How does a binder grip a surface that is part grease and part charge? This site, on a HEAT repeat domain-containing protein from Micromonosporaceae, sets helical leucines and isoleucines beside arginines and a lysine. A nanobody must cover the nonpolar patches without stranding charges away from water. The structures and binding changes that follow are computed, not measured.

The target: MPEEIRPQIVDLIIAALQRTYRCKDWLFARLVRHVADEQFTDRIEALSDADDPVVRLRAQFILHVARHPEQRVRYVSWRRWLASAAGT

The starting nanobody: QVQLQESGGGSVQAGGSLRLSCVASGSISNIVIEDWYRQAPGKQRELVAGIVVGGSPEYGDFVKGRFTISRDNAKNTVYLQMDSLKPEDTAVYYCAAYQISPDYRLYDYWGHGTQVTVSS

Modelled complex:
Amino acid sequence: MPEEIRPQIVDLIIAALQRTYRCKDWLFARLVRHVADEQFTDRIEALSDADDPVVRLRAQFILHVARHPEQRVRYVSWRRWLASAAGT
Amino acid sequence: QVQLQESGGGSVQAGGSLRLSCVASGSISNIVIEDWYRQAPGKQRELVAGIVVGGSPEYGDFVKGRFTISRDNAKNTVYLQMDSLKPEDTAVYYCAAYQISPDYRLYDYWGHGTQVTVSS
């Protein structure tokens, strides 16, 4: 990962988690694999305490991706994970 | 703005090889993902191969080691080397690029596609 672009990717991911609409989530999960470290994980964990339950759920998904690099990020993985977490 | 142009498509017999190229031009800084997709008639578009900047290549399950994605940074070109081609690989192949904008959004750009036809 080029160090010049890494902060921009981190900021992109943080901004995307806090948006009201969901798009390109699979692409963000692919980017997480290449920027994840302890500092990134700590910033995402802070969002797990956010007031908005959708932001919390997105943060939990991104943490799962960062902590399981052996699992493939498939095209609708986030949509499936979100539906599963909602208990339906 | 980013413009993408595919080339290298064509007709081959099963077991043959083709090399696709995708040249990027325009305002190409901060492209962070470059992918090849394909779409056969009546089917959904599917990922063939992709590269995250500074990362290892990724492949769709159906590739099974037959295809190789690579990048020439000096030419701003992404290649897809396709070996051991099967009739099932017949599709239009598209390159895609994803760029970070200054407002922290991810914008996608697509080529027009190049036809690959594999006959028995």

Numbering runs sequentially along each chain, not by an antibody scheme. Every edit is to the binder, and each mutant is built on and compared with the best design so far, the template.

Problem: Does G54W, in CDR2, hurt the predicted binding?

Solution: Yes, it hurts. Glycine only grazes target M1 and P2, while tryptophan lies against both and reaches I5 and I9. However, binder N30 loses target I5, and binder V32 loses I5 and I9. The large ring seems to displace CDR1 from its nonpolar patch.

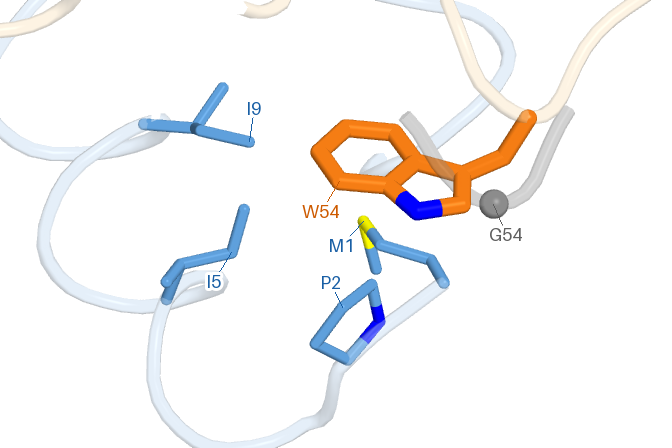
G54W beside target M1, P2, I5 and I9, with the old side chain gray, the new one orange and target residues blue. Dashes in these pictures mark polar contacts in a single prediction; only those that persist from model to model count as bonds in the text.

Problem: If the CDR2 mutant S56D were built, would we expect it to beat the template?

Solution: Probably not; they would be even. Serine and aspartate both just brush target H34, and the new charge finds no partner.

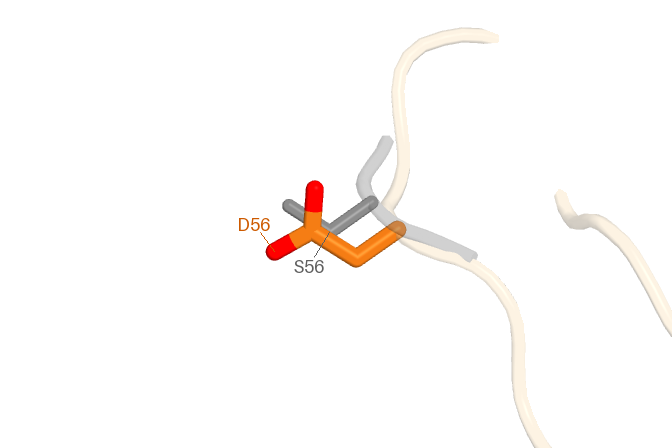
S56D, with no target residue near enough to draw.

Problem: How does G55T, also in CDR2, fare against the template?

Solution: It fares better in the prediction. Glycine hardly meets target H34, whereas threonine rests against it. That modest added surface plausibly outweighs binder V53 losing target M1. G55T joins the template.

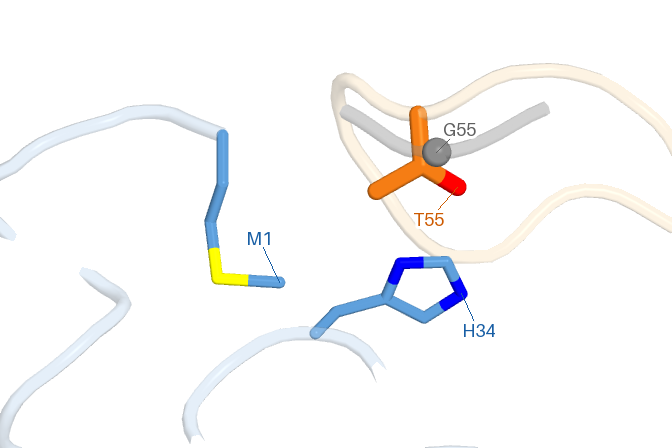
G55T with target M1 and H34.

Problem: Is R105D, in CDR3, a favourable change?

Solution: It is predicted to be neutral. The binder's arginine sits near the like charge of target R19. Aspartate removes that pairing and hydrogen-bonds to target Y21, while binder Y37 gains contact with target W26. This sounds helpful, and the contacts do not explain the tie. We keep R105.

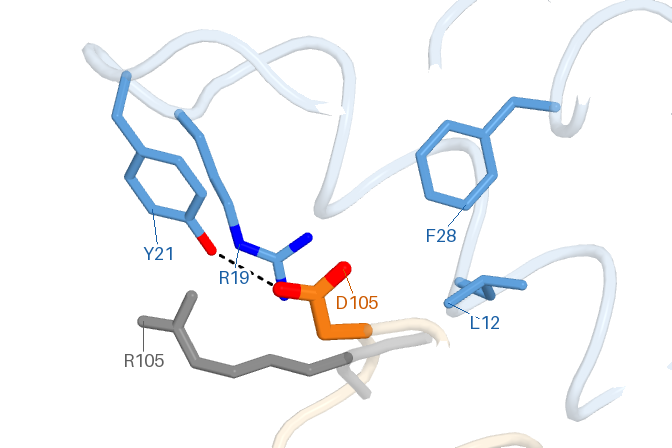
R105D among target L12, R19, Y21 and F28.

Problem: Does D103N, in CDR3, weaken the modelled binding?

Solution: No, it is essentially unchanged. The aspartate residue has a backbone hydrogen bond to target R19, which the asparagine only skims. Apparently neither that bond nor the charge matters much. The template stands.

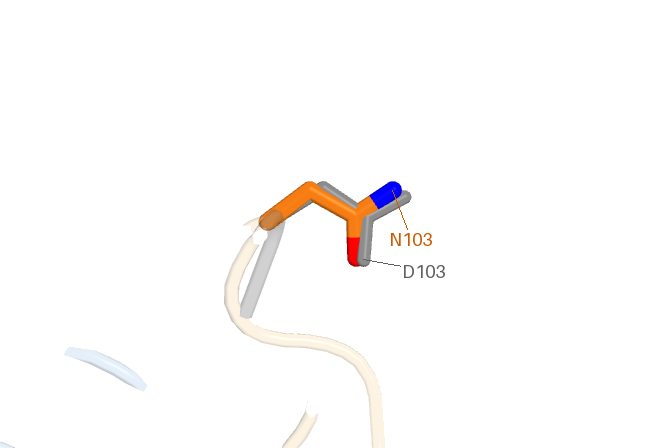
D103N, with no target residue within drawing range.

Problem: Suppose we build S56D/D103N/Y104K/Y107D, spanning CDR2 and CDR3. Would it outdo the template?

Solution: Most likely yes, the prediction says. Binder Y104 lies on target D11 and L12; lysine lies on D11 and A15, bringing a positive charge toward an acid. Binder positions 103 and 104 keep their backbone hydrogen bonds to target R19. Binder D107 newly grazes target K24, and position 56 has no lasting contact before or after.

S56D and D103N were each neutral alone, which points toward the other two edits, but neither is isolated. All four enter the template.

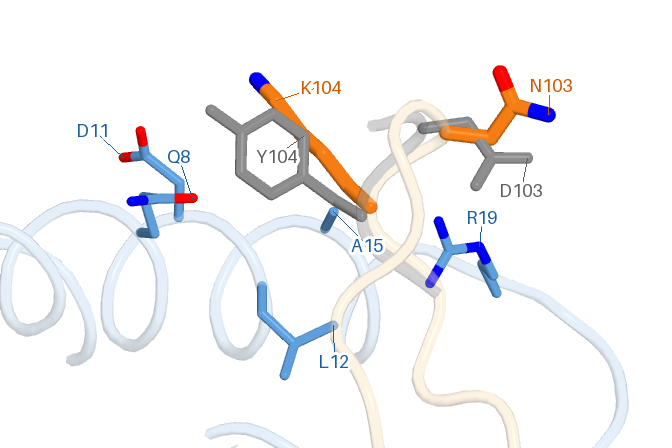
Y104K and D103N near target D11, L12, A15 and R19.

Problem: How does N30D/G50T/V52L/Y98A, touching all three CDRs, compare?

Solution: It is predicted to fare far worse, with no reliable placement on the target. In the template, binder N30 meets target I5, G50 skims R30, V52 meets H34 and Y98 covers L27. Putting charge beside an isoleucine or stripping a ring from a leucine could each be costly, but we cannot divide the blame.

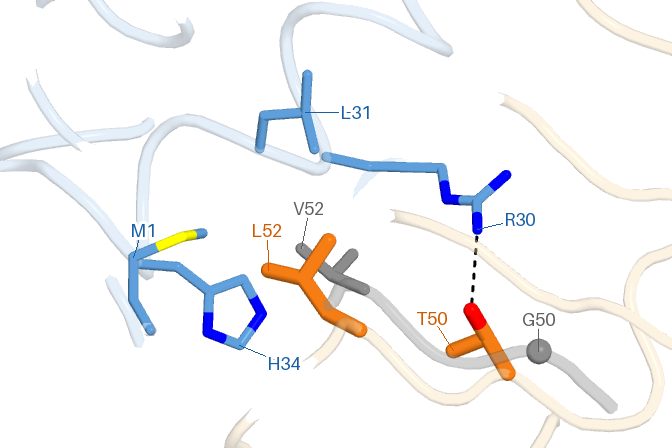
V52L and G50T near target M1, R30, L31 and H34.

Problem: Would you call I33F/V52G/G54L/L106T, again across all three CDRs, favourable?

Solution: No, it is computed to be very unfavourable, and its docking is uncertain. In the template, binder I33 covers target L27 and L31, V52 touches H34, and G54 bonds backbone to backbone with M1. Binder L106 contacts target L12 and L27, with a backbone hydrogen bond to K24. Reshaping so much nonpolar surface may spoil the fit, though no single edit stands convicted.

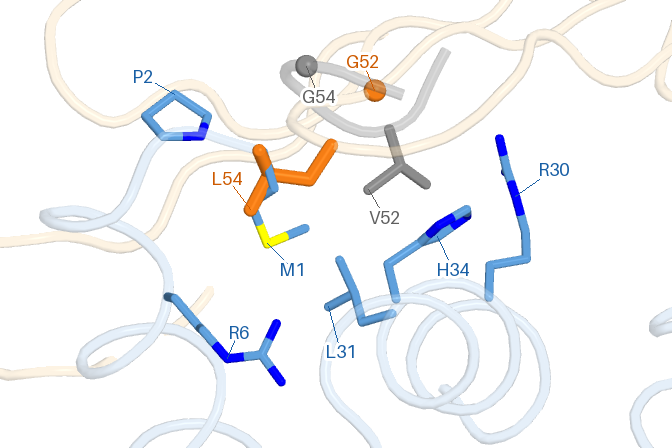
G54L and V52G, laid onto the template's pose, near target M1, P2, R30, L31 and H34.

Problem: Does V32T/D35E/V53F/T55K, in CDR1 and CDR2, harm the predicted binding?

Solution: Yes, greatly. Binder V32 nestles against target I5, I9 and L31, but threonine merely brushes L31. Binder position 53, previously on target P2, now spreads a phenylalanine over M1, P2, I5, I9, L31 and H34. Binder E35 preserves the salt bridge to target R30, while K55 gives up target H34.

Binder D56 gains a hydrogen bond to that histidine, but N30 loses target I5, G54 its bond to M1, and E58 its salt bridge to R30. As with G54W, an aromatic ring may be usurping CDR1's place, although the edits are not separated.

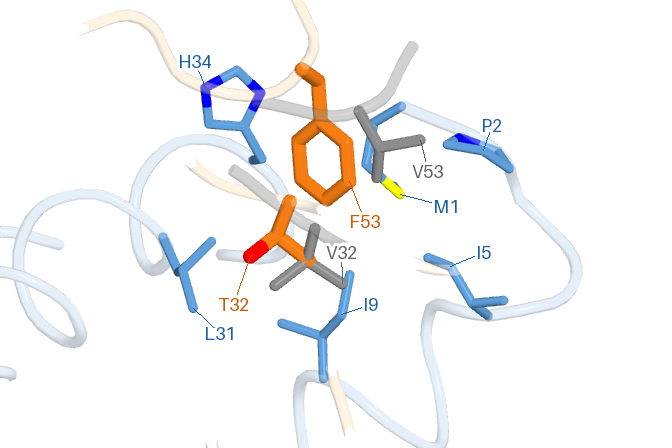
V53F and V32T among target M1, P2, I5, I9, L31 and H34.

Problem: Assuming G54L were built alone, would it beat the template?

Solution: Most likely, by the model's estimate. Glycine's backbone bond to target M1 gives way to leucine resting on P2. Binder N30 gains a hydrogen bond to target Q8, I33 gains R30, and V53 shifts from P2 to M1. Binder T55 loses target H34, and N103 its backbone bond to R19.

Unlike tryptophan in the starting design, leucine seems small enough to use this edge without evicting CDR1. G54L joins the template.

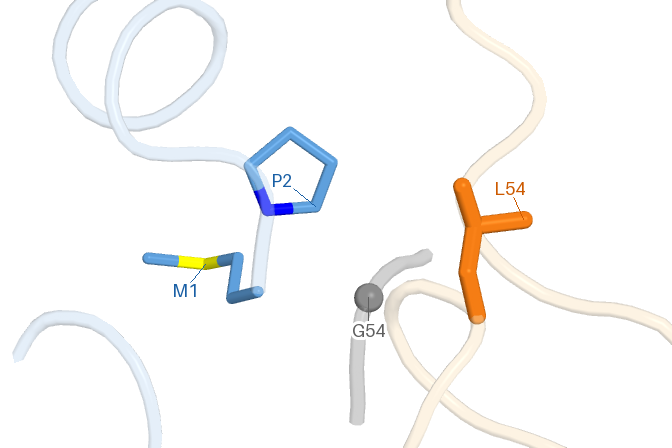
G54L beside target M1 and P2.

Problem: How does V52W, in CDR2, measure up?

Solution: It fares far worse in the model, which finds no trustworthy arrangement of the pair. Binder V52 now sits against target R30 and L31, and that space probably cannot take a rigid double ring.

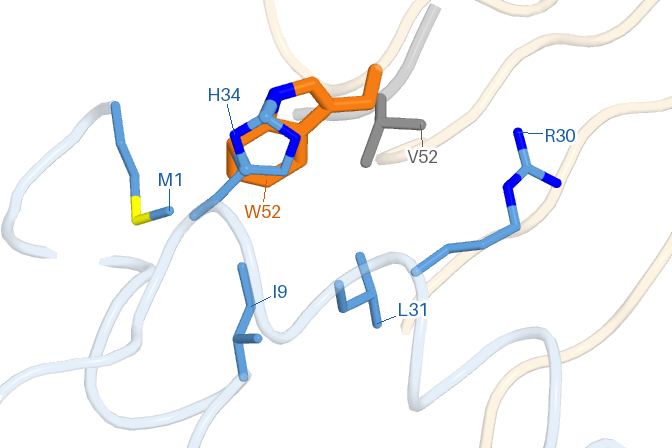
V52W near target M1, I9, R30, L31 and H34.

Problem: Is G50Q/V53L/R105T/L106V, in CDR2 and CDR3, a change for the better?

Solution: No, the prediction is strongly unfavourable and leaves the binding mode unresolved. In the template, binder G50 grazes target R30, V53 contacts M1 and H34, and R105 lies along R19 and hydrogen-bonds to Y21. Binder L106 fits against target L12, L27 and F28. Shortening that leucine or crowding position 50 might be responsible, but neither is tested alone.

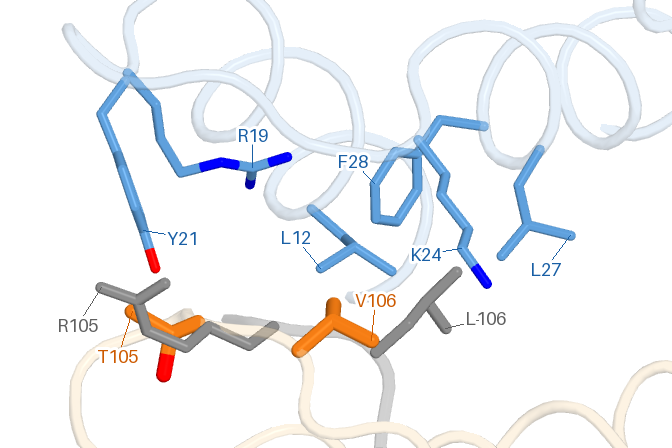
L106V and R105T near target L12, R19, Y21, K24, L27 and F28.

Problem: Does D56G/E58I/Y59W/I100M, also in CDR2 and CDR3, cost any predicted binding?

Solution: Yes, a great deal, and no dependable complex emerges. In the current template, binder D56 has found partners: salt bridges to target R33 and R72 and a hydrogen bond to H34. Binder E58 pairs with target R30 and R72, Y59 makes a backbone hydrogen bond to R74, and I100 lies on Q8, I9 and L12. Removing acids from this basic patch is a plausible cause, though the other edits may contribute.

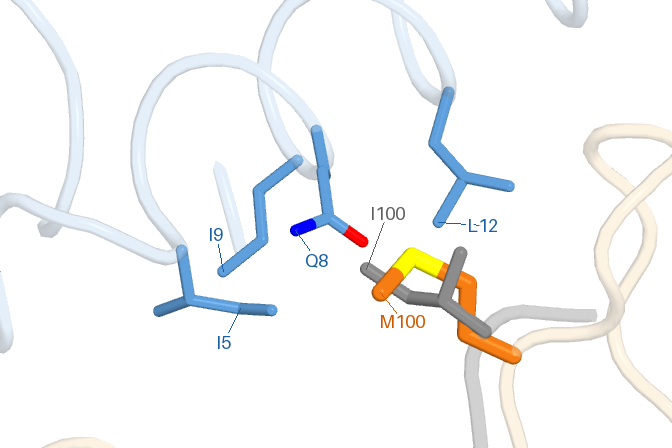
I100M near target I5, Q8, I9 and L12.

Problem: If we made V32D, in CDR1, would it surpass the template?

Solution: Probably not; it is expected to fall far short, with no credible docking. Valine sits among target I5, I9 and L31. Aspartate there would shed water with no countercharge to compensate, which likely explains the loss.

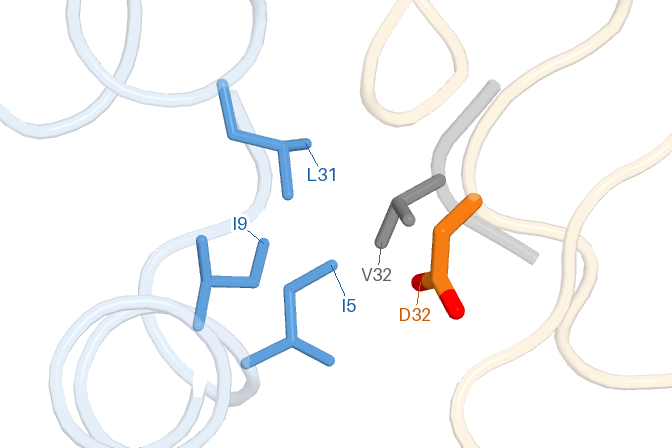
V32D among target I5, I9 and L31.

Problem: How does P57I/Y59T/K104R/L106Y, in CDR2 and CDR3, fare?

Solution: Its predicted binding is far worse. Binder positions 57 and 59 lose their backbone hydrogen bonds to target R72 and R74. Arginine at 104 keeps target D11 and A15 and adds L12, but drops the backbone bond to R19. Tyrosine at 106 keeps target L12 and F28 and leans on K24, losing L27 and the backbone bond to K24.

Elsewhere, binder N30 loses its bond to target Q8, V32 loses I5, and E58 no longer lies against R72. The damage is too widespread to pin on one edit.

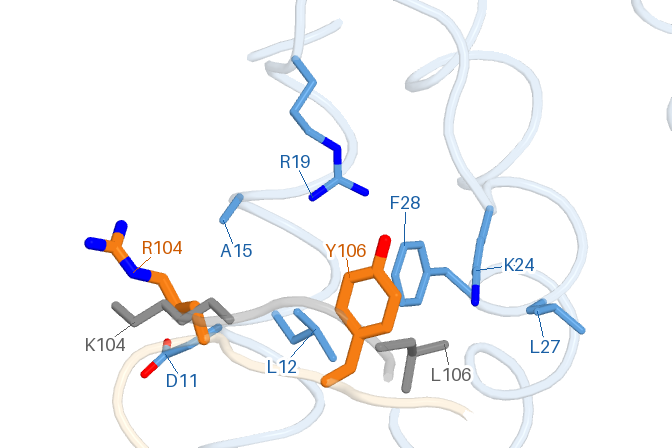
L106Y and K104R near target D11, L12, A15, R19, K24, L27 and F28.

Problem: Is V52L, on its own, favourable?

Solution: It is neutral in the prediction. Leucine keeps valine's contact with target R30 and trades L31 for H34, while binder I33 loses R30. The position seems to tolerate a slightly longer aliphatic chain, though not tryptophan. We keep valine.

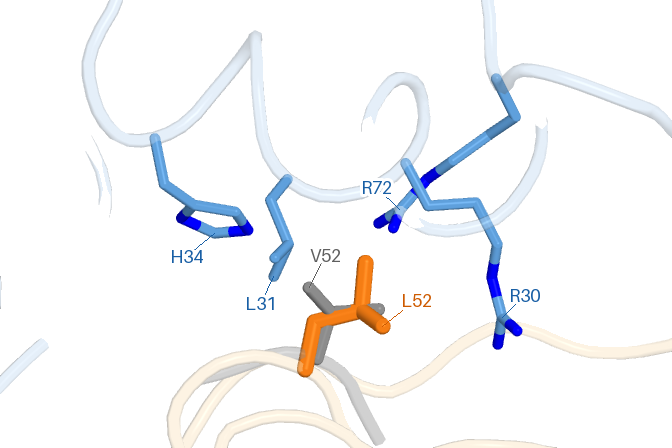
V52L near target R30, L31, H34 and R72.

The best design carries G54L/G55T/S56D/D103N/Y104K/Y107D. It is predicted to bind far better than the start, through a confidently modelled interface.

Its sequence: QVQLQESGGGSVQAGGSLRLSCVASGSISNIVIEDWYRQAPGKQRELVAGIVVLTDPEYGDFVKGRFTISRDNAKNTVYLQMDSLKPEDTAVYYCAAYQISPNKRLDDYWGHGTQVTVSS

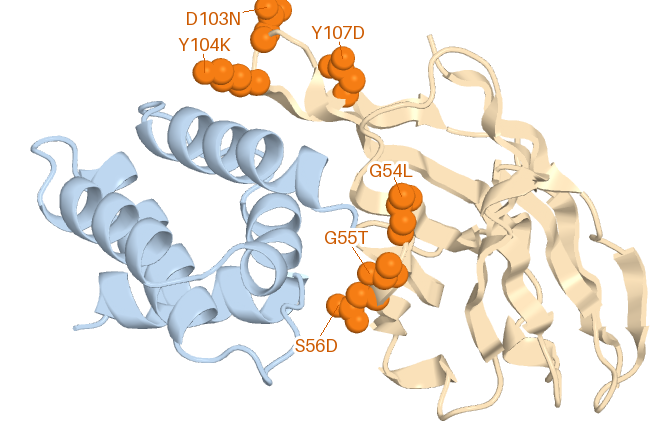
The whole final complex, with the target pale blue, the binder pale orange and side chains that differ from the start as orange spheres.

So what does this target want? The predictions favour aliphatic side chains over its nonpolar core: binder V32 on target I5, I9 and L31, I33 on L27 and L31, I100 on I9 and L12, and L106 on L12, L27 and F28, with Y98 also covering L27. Of these, only position 32 is tested alone. In CDR2 they favour valine or leucine at 52, leucine at 54 and threonine at 55.

Around that core, the favoured design sets acids at binder 35, 56, 58 and 61 against target R30, R33, R72 and R74, and K104 beside target D11. Backbone hydrogen bonds from binder 57, 59, 104 and 106 secure the edges, while 103 and 105 each tolerate a change of charge.

The predictions argue against charge at 32 and tryptophan at 52 or 54. Less certainly, since those edits come in groups, they discourage removing the CDR2 acids or replacing L106. Added contact appears to pay only when it leaves the existing nonpolar fit intact.